Q: The target is the vesicle-trafficking protein SEC22a: MSMILSASVIRVRDGLPLSASTDNEQGTGVQECRKYFKMLSRKLAQFPDRCTLKSGHYNINFISSLGVSYMMLCTENYPNVLAFSFLDELQKEFITTYNMMKTNTAVRPYCFIEFDNFIQRTKQRYNNPRSLSTKINLSDMQTEIKLRPPYQISMCELGSANGVTSAFSVDYKGAGKISSGEFWISVTLF
The starting design is a 66-residue minibinder: GPEEERHMAAFFSKNIDKAKRQGVKAFDIRFDTEQDALDFANFADNSREFEMYLLEVKGKILTVQV

Predicted starting complex, target first:
Amino acid sequence: MSMILSASVIRVRDGLPLSASTDNEQGTGVQECRKYFKMLSRKLAQFPDRCTLKSGHYNINFISSLGVSYMMLCTENYPNVLAFSFLDELQKEFITTYNMMKTNTAVRPYCFIEFDNFIQRTKQRYNNPRSLSTKINLSDMQTEIKLRPPYQISMCELGSANGVTSAFSVDYKGAGKISSGEFWISVTLF
Amino acid sequence: GPEEERHMAAFFSKNIDKAKRQGVKAFDIRFDTEQDALDFANFADNSREFEMYLLEVKGKILTVQV
């Protein structure tokens, strides 16, 4: 099925997520792409302002501007023109709703709660072809992509977590180890 | 259950705050079993408070990139 699975607004300098859609999709291939989504979020400053990462049957696309990035996960057959039109719509709404001081001083993840609803409604529109009504915007975006295609990120450039050195180690002691007795094995939380 | 999840959240928040105060990029959490490490990682990955941290499980050790 051709669709947008999730989207997030992320601060470029430190990868702090500012807002996101709800996403409950399941699947072995999709979980690997969610890891790549997280890895990209941490490295946004290293990449151009318009990028695509292809992985398996999924694509991750993002645009960045003025210290904020708009990133989405979609199926590989979701049209590029729609993907980048979606991101452009998120960017335009975000910058008209919030000033840079609010984004620069944010501390808590996902603190732009009202924008979550905008992302979710916009995602639903872009996942329903009959709800999309603007041909002019699609034509302009198609021209932009042709003239300035998004940078294709390779898996090598994404890098691995290899070579990260831990500065300290701590031992975890589960709560159920001490008090709950027969009700719980401490490992079964799902 | 909810008690174990609150315990995991408190433990993770404390050590993430420690890592940020010390300016370090990564730390390890050691568990009694590999399954405990995987369960913790799954909890953190499905929590909005913690999902942004990059996690890797090797045996009984979970490495956290802050």
Where do they meet?

A: The binder's first strand pairs with the target strand around Phe168 and Val170, with its first helix alongside, reaching target Tyr172. Further along the chain, it meets target Lys38, Arg42, Tyr110 and Asp116. Every structure and outcome here is computed, not measured.

Q: Binder Asp28 pairs its backbone with target Phe168 and Val170, hydrogen-bonds to Ser166 and touches Ser169. What does alanine in place of Asp28 do?

A: Predicted binding is stronger, and alanine is carried forward. The Ser166 bond goes, but the pairing holds. The pose shifts, bringing binder Lys25 against target Leu189 and binder Ala26 against target Val187. Shedding a charge that is costly to bury may allow this fit.

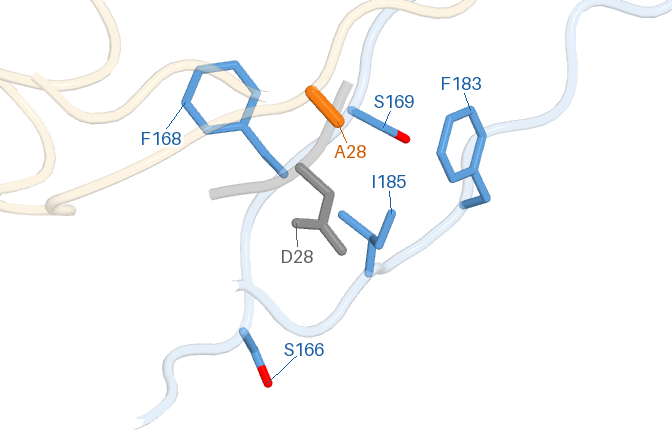
Alanine (orange) in place of Asp28 (gray), with target Ser166, Phe168 and Ser169 in blue. Here and below, any dashes link polar atoms that lie close in one sampled model; the text follows the consensus of the predictions, so the two can differ.

Q: Binder Gln65 now hydrogen-bonds to the backbone of target Thr188 and Phe190 and rests on Leu189. What about valine in place of Gln65?

A: It scores below the best design so far. Valine touches target Arg42 and Val164 instead, and probably suffers because its side chain cannot hydrogen-bond.

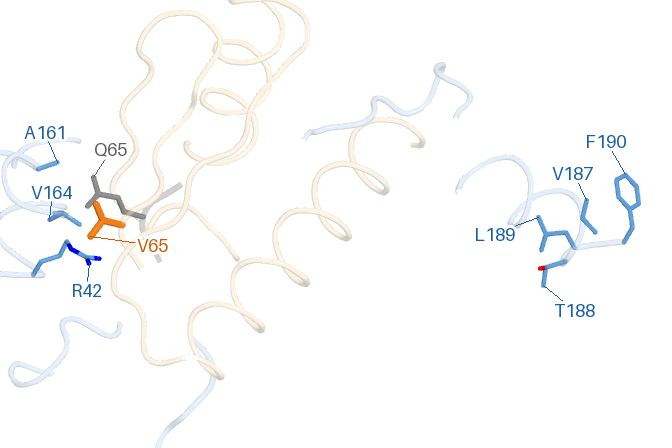
Valine in place of Gln65, with target Arg42, Val164, Thr188 and Phe190.

Q: Binder Phe11 lies against target Val170 and Tyr172. How does glutamine in place of Phe11 fare?

A: Predicted binding is far weaker. Glutamine finds no lasting contact, the pose moves, and binder His7 loses target Tyr172. This greasy patch seems to need a large nonpolar partner.

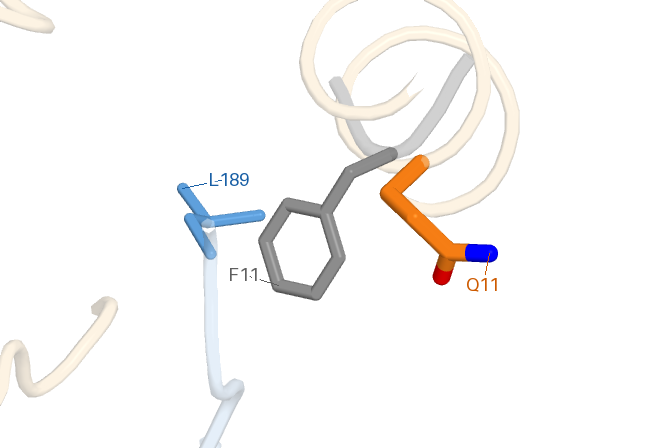
Glutamine in place of Phe11, with the old binder overlaid on the new pose and target Leu189 drawn.

Q: Binder Ala26 touches target Val187. And serine in place of Ala26?

A: That is expected to hurt. Serine bonds to the backbone of target Thr165 and pairs with Ala167, but the Val187 contact goes, and binder Lys25 and Gln65 leave target Leu189. The new bonds apparently do not repay the lost packing.

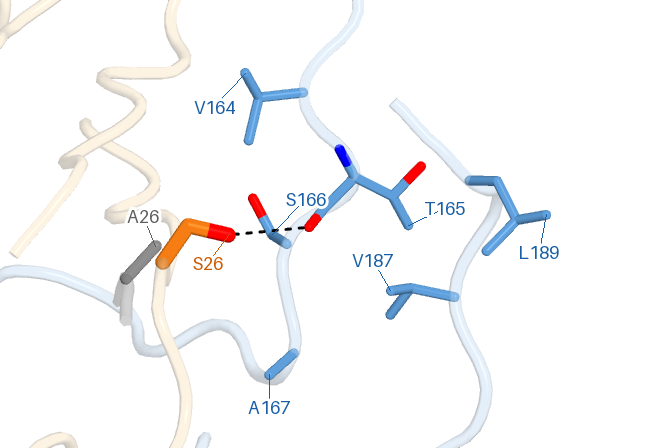
Serine in place of Ala26, with target Thr165, Ala167, Val187 and Leu189.

Q: Binder Glu51 touches and hydrogen-bonds to target Tyr110, while its backbone bonds to Lys38. What follows from asparagine in place of Glu51?

A: The variant outperforms in silico and becomes the best design so far. Asparagine keeps those contacts, and the backbone of binder Met52 gains a bond to target Arg42. A shorter, neutral side chain may let the loop settle closer.

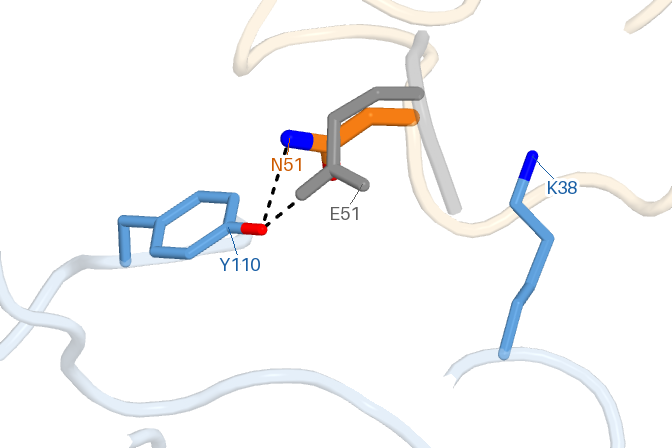
Asparagine in place of Glu51, with target Lys38 and Tyr110.

Q: Binder Arg48 forms a salt bridge with target Asp116, bonds to the Ala20 backbone and leans on Tyr110. What does isoleucine in place of Arg48 do?

A: It is predicted to destabilize the complex. Only the Tyr110 contact survives, so the likely cost is losing arginine's charge and hydrogen-bond donors.

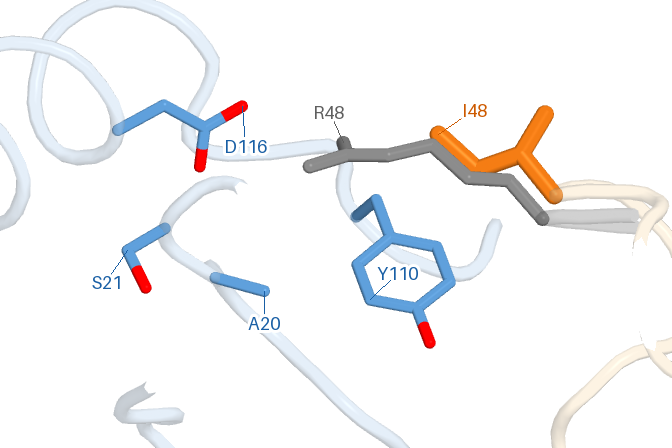
Isoleucine in place of Arg48, with target Ala20, Tyr110 and Asp116.

Q: Binder Glu4 hydrogen-bonds to target Tyr172 and pairs its charge with Lys173. How about glutamine in place of Glu4?

A: This variant underperforms in silico. Glutamine holds neither partner, and binder Met52 loses its bond to target Arg42, though these losses need not be the cause.

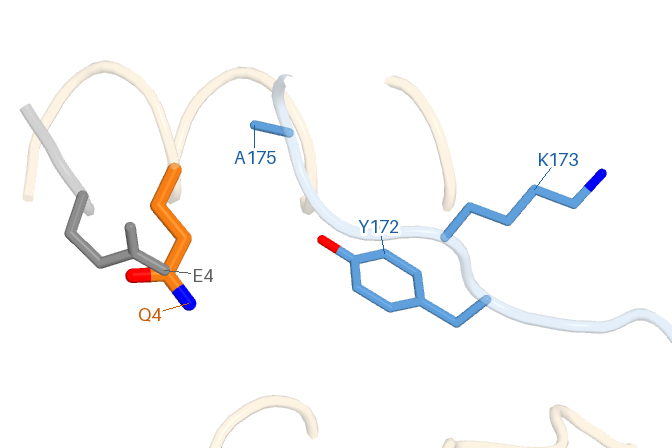
Glutamine in place of Glu4, with target Tyr172 and Lys173.

Q: Back at the binder residue facing target Ala20, Tyr110 and Asp116, what about glutamate in place of Arg48?

A: Predicted binding is weaker. Like isoleucine, glutamate keeps only Tyr110. It cannot supply arginine's bonds, and its charge may also repel Asp116.

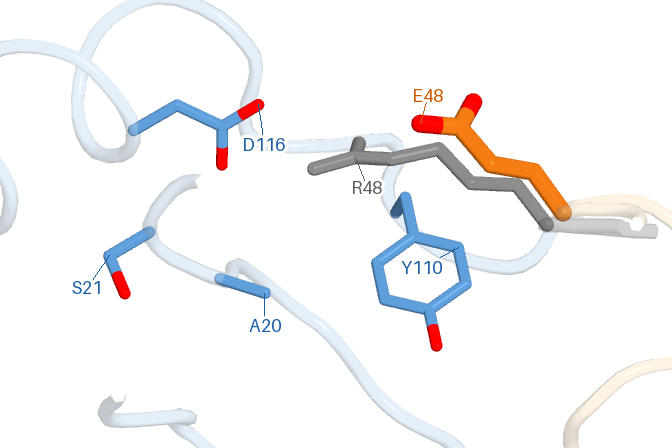
Glutamate in place of Arg48, with target Ala20, Tyr110 and Asp116.

Q: Binder Leu54 nestles against target Lys35, Lys38, Met39 and Arg42. What happens with glutamate in place of Leu54?

A: It scores far below the best design so far. Glutamate gains a salt bridge with Arg42 and still touches Lys38, but loses Lys35 and Met39. Despite its positive charges, this spot probably wants a hydrophobic partner for the methionine and the carbon stems of its neighbours.

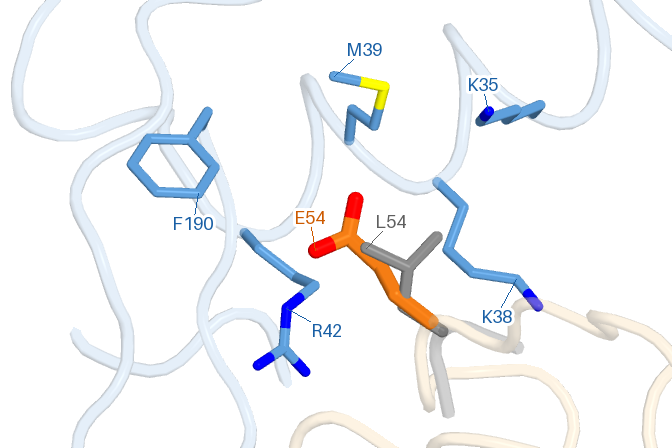
Glutamate in place of Leu54, with target Lys35, Lys38, Met39 and Arg42.

Q: At the binder residue bonded to target Tyr172 and Lys173, how does threonine in place of Glu4 compare?

A: Predicted binding is about the same, and glutamate stays. Threonine loses both partners too, so those bonds seem dispensable. The contacts do not explain why glutamine does worse.

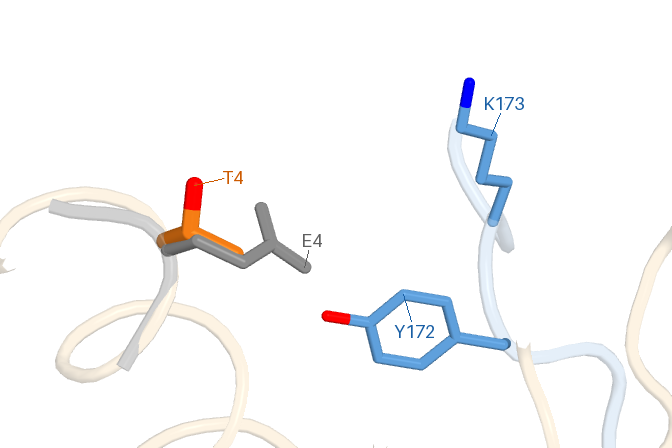
Threonine in place of Glu4, with target Tyr172 and Lys173.

Q: Binder Phe11 now covers target Val170, Asp171 and Tyr172. And valine in place of Phe11?

A: The replacement is expected to hurt. Valine reaches only Tyr172, which loses its hydrogen bonds to binder Glu4 and His7. Valine is nonpolar but seems too small to cover the patch.

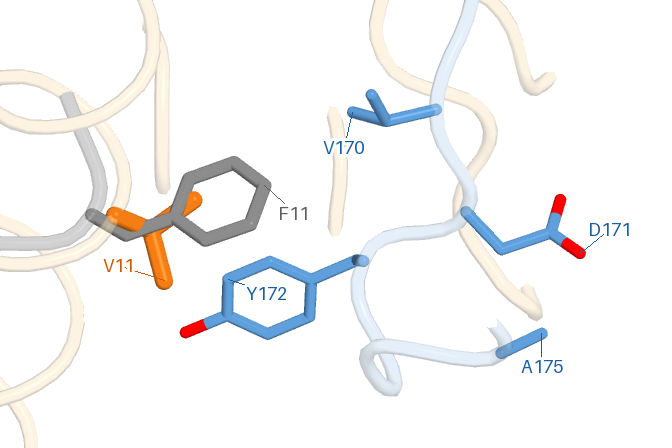
Valine in place of Phe11, with target Val170, Asp171 and Tyr172.

Q: Besides its backbone pairing, binder Ala28 touches target Ser169 and Ile185. What does leucine in place of Ala28 do?

A: It scores about level, so alanine stays. Leucine keeps the same contacts, while binder Ala26 loses target Val187. Extra nonpolar bulk appears tolerated but unrewarded.

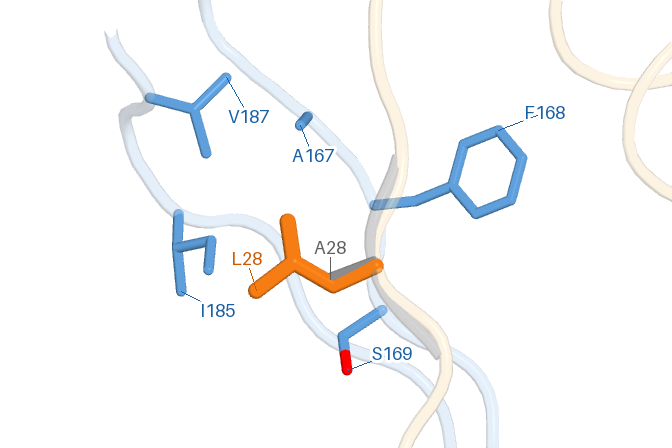
Leucine in place of Ala28, with target Phe168, Ser169, Ile185 and Val187.

Q: Binder Tyr53 bonds to target Lys38 through its backbone. What about tryptophan in place of Tyr53?

A: Predicted binding barely changes, and tyrosine is kept. The bond persists, and neither ring makes a steady target contact, which probably explains the tolerance.

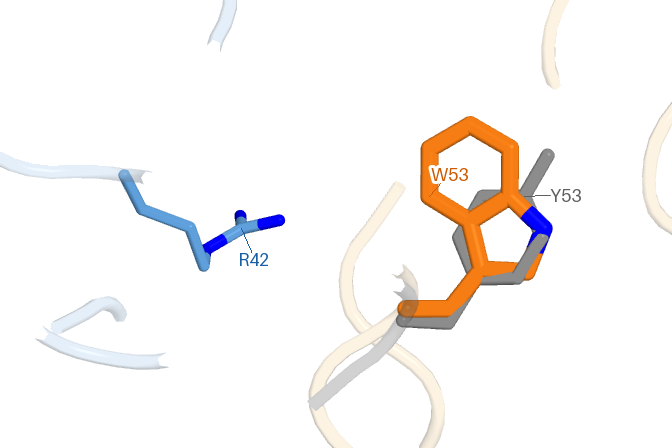
Tryptophan in place of Tyr53, with target Arg42.

Q: Binder Asn51 engages target Tyr110 and Lys38. How does histidine in place of Asn51 fare?

A: It underperforms in silico by a wide margin. Histidine keeps the same contacts, so they do not explain the drop. Binder Met52 does lose its bond to target Arg42, hinting that the loop fits best around the compact asparagine.

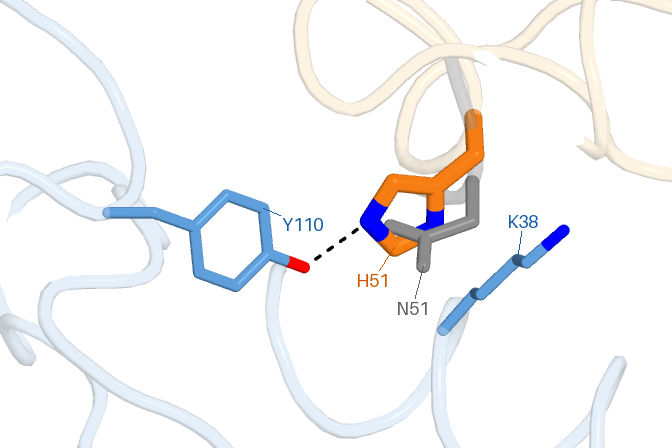
Histidine in place of Asn51, with target Lys38 and Tyr110.

Q: Binder Arg30 pairs its backbone with target Val170 and Tyr172 and forms a salt bridge with Asp171. And histidine in place of Arg30?

A: Predicted binding is weaker. The pairing remains but the salt bridge goes, probably because histidine is shorter and mostly uncharged.

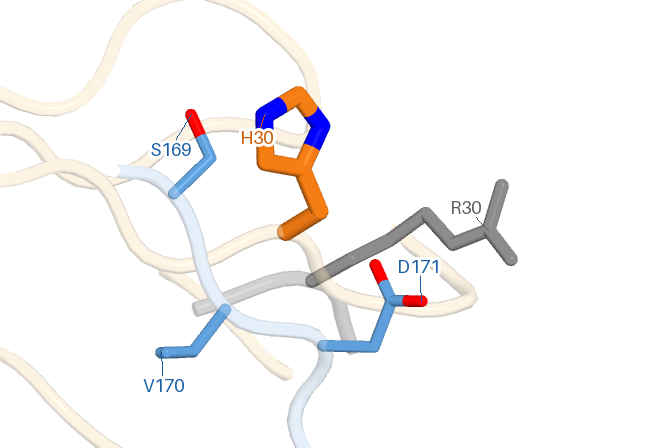
Histidine in place of Arg30, with target Ser169, Val170 and Asp171.

Q: Again facing target Ala20, Tyr110 and Asp116, what does tryptophan in place of Arg48 do?

A: It is predicted to destabilize the complex greatly. The ring lies against Ala20 and Tyr110 but makes neither of arginine's polar bonds, and its bulk may add to the cost.

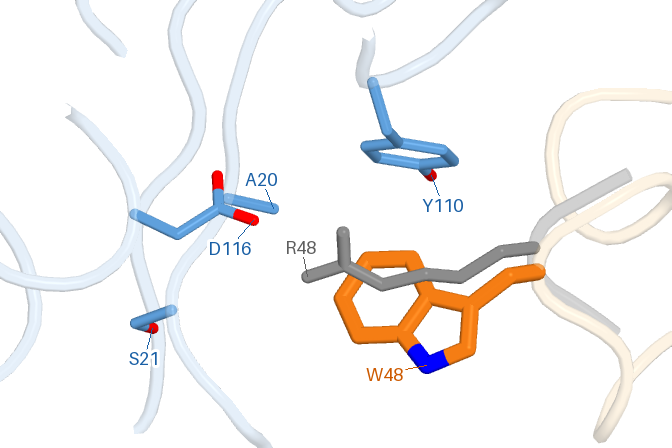
Tryptophan in place of Arg48, with target Ala20, Tyr110 and Asp116.

Q: Which design is best overall?

A: The one with alanine in place of Asp28 and asparagine in place of Glu51. It scores far above the start, with a confidently predicted interface: GPEEERHMAAFFSKNIDKAKRQGVKAFAIRFDTEQDALDFANFADNSREFNMYLLEVKGKILTVQV

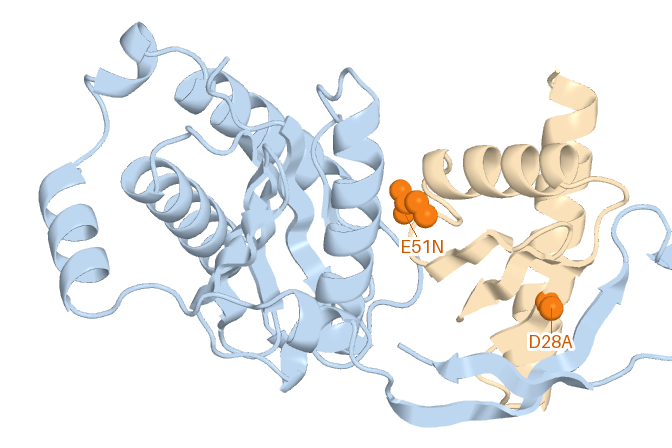
The final complex, with the target pale blue, the binder pale orange, and binder Ala28 and Asn51 as orange spheres.

Q: What does this target want from a binder?

A: The predictions favor a strand paired with target Phe168, Val170 and Tyr172, carrying alanine at binder position 26 and a nonpolar residue at 28. They favor hydrophobic cover from binder Phe11 over target Val170 and Tyr172, and from binder Leu54 beside target Met39. Binder Arg30 and Arg48 suit target Asp171 and Asp116, binder Asn51 suits target Tyr110, and binder Gln65 reaches the backbone near target Phe190.

They disfavor a polar or small side chain at binder position 11, serine at 26, acids at 28 and 54, histidine at 51, valine at 65, and giving up either arginine. Position 53 accepts another aromatic, and position 4 accepts threonine but not glutamine. In these models, a new hydrogen bond or salt bridge does not make up for lost hydrophobic packing.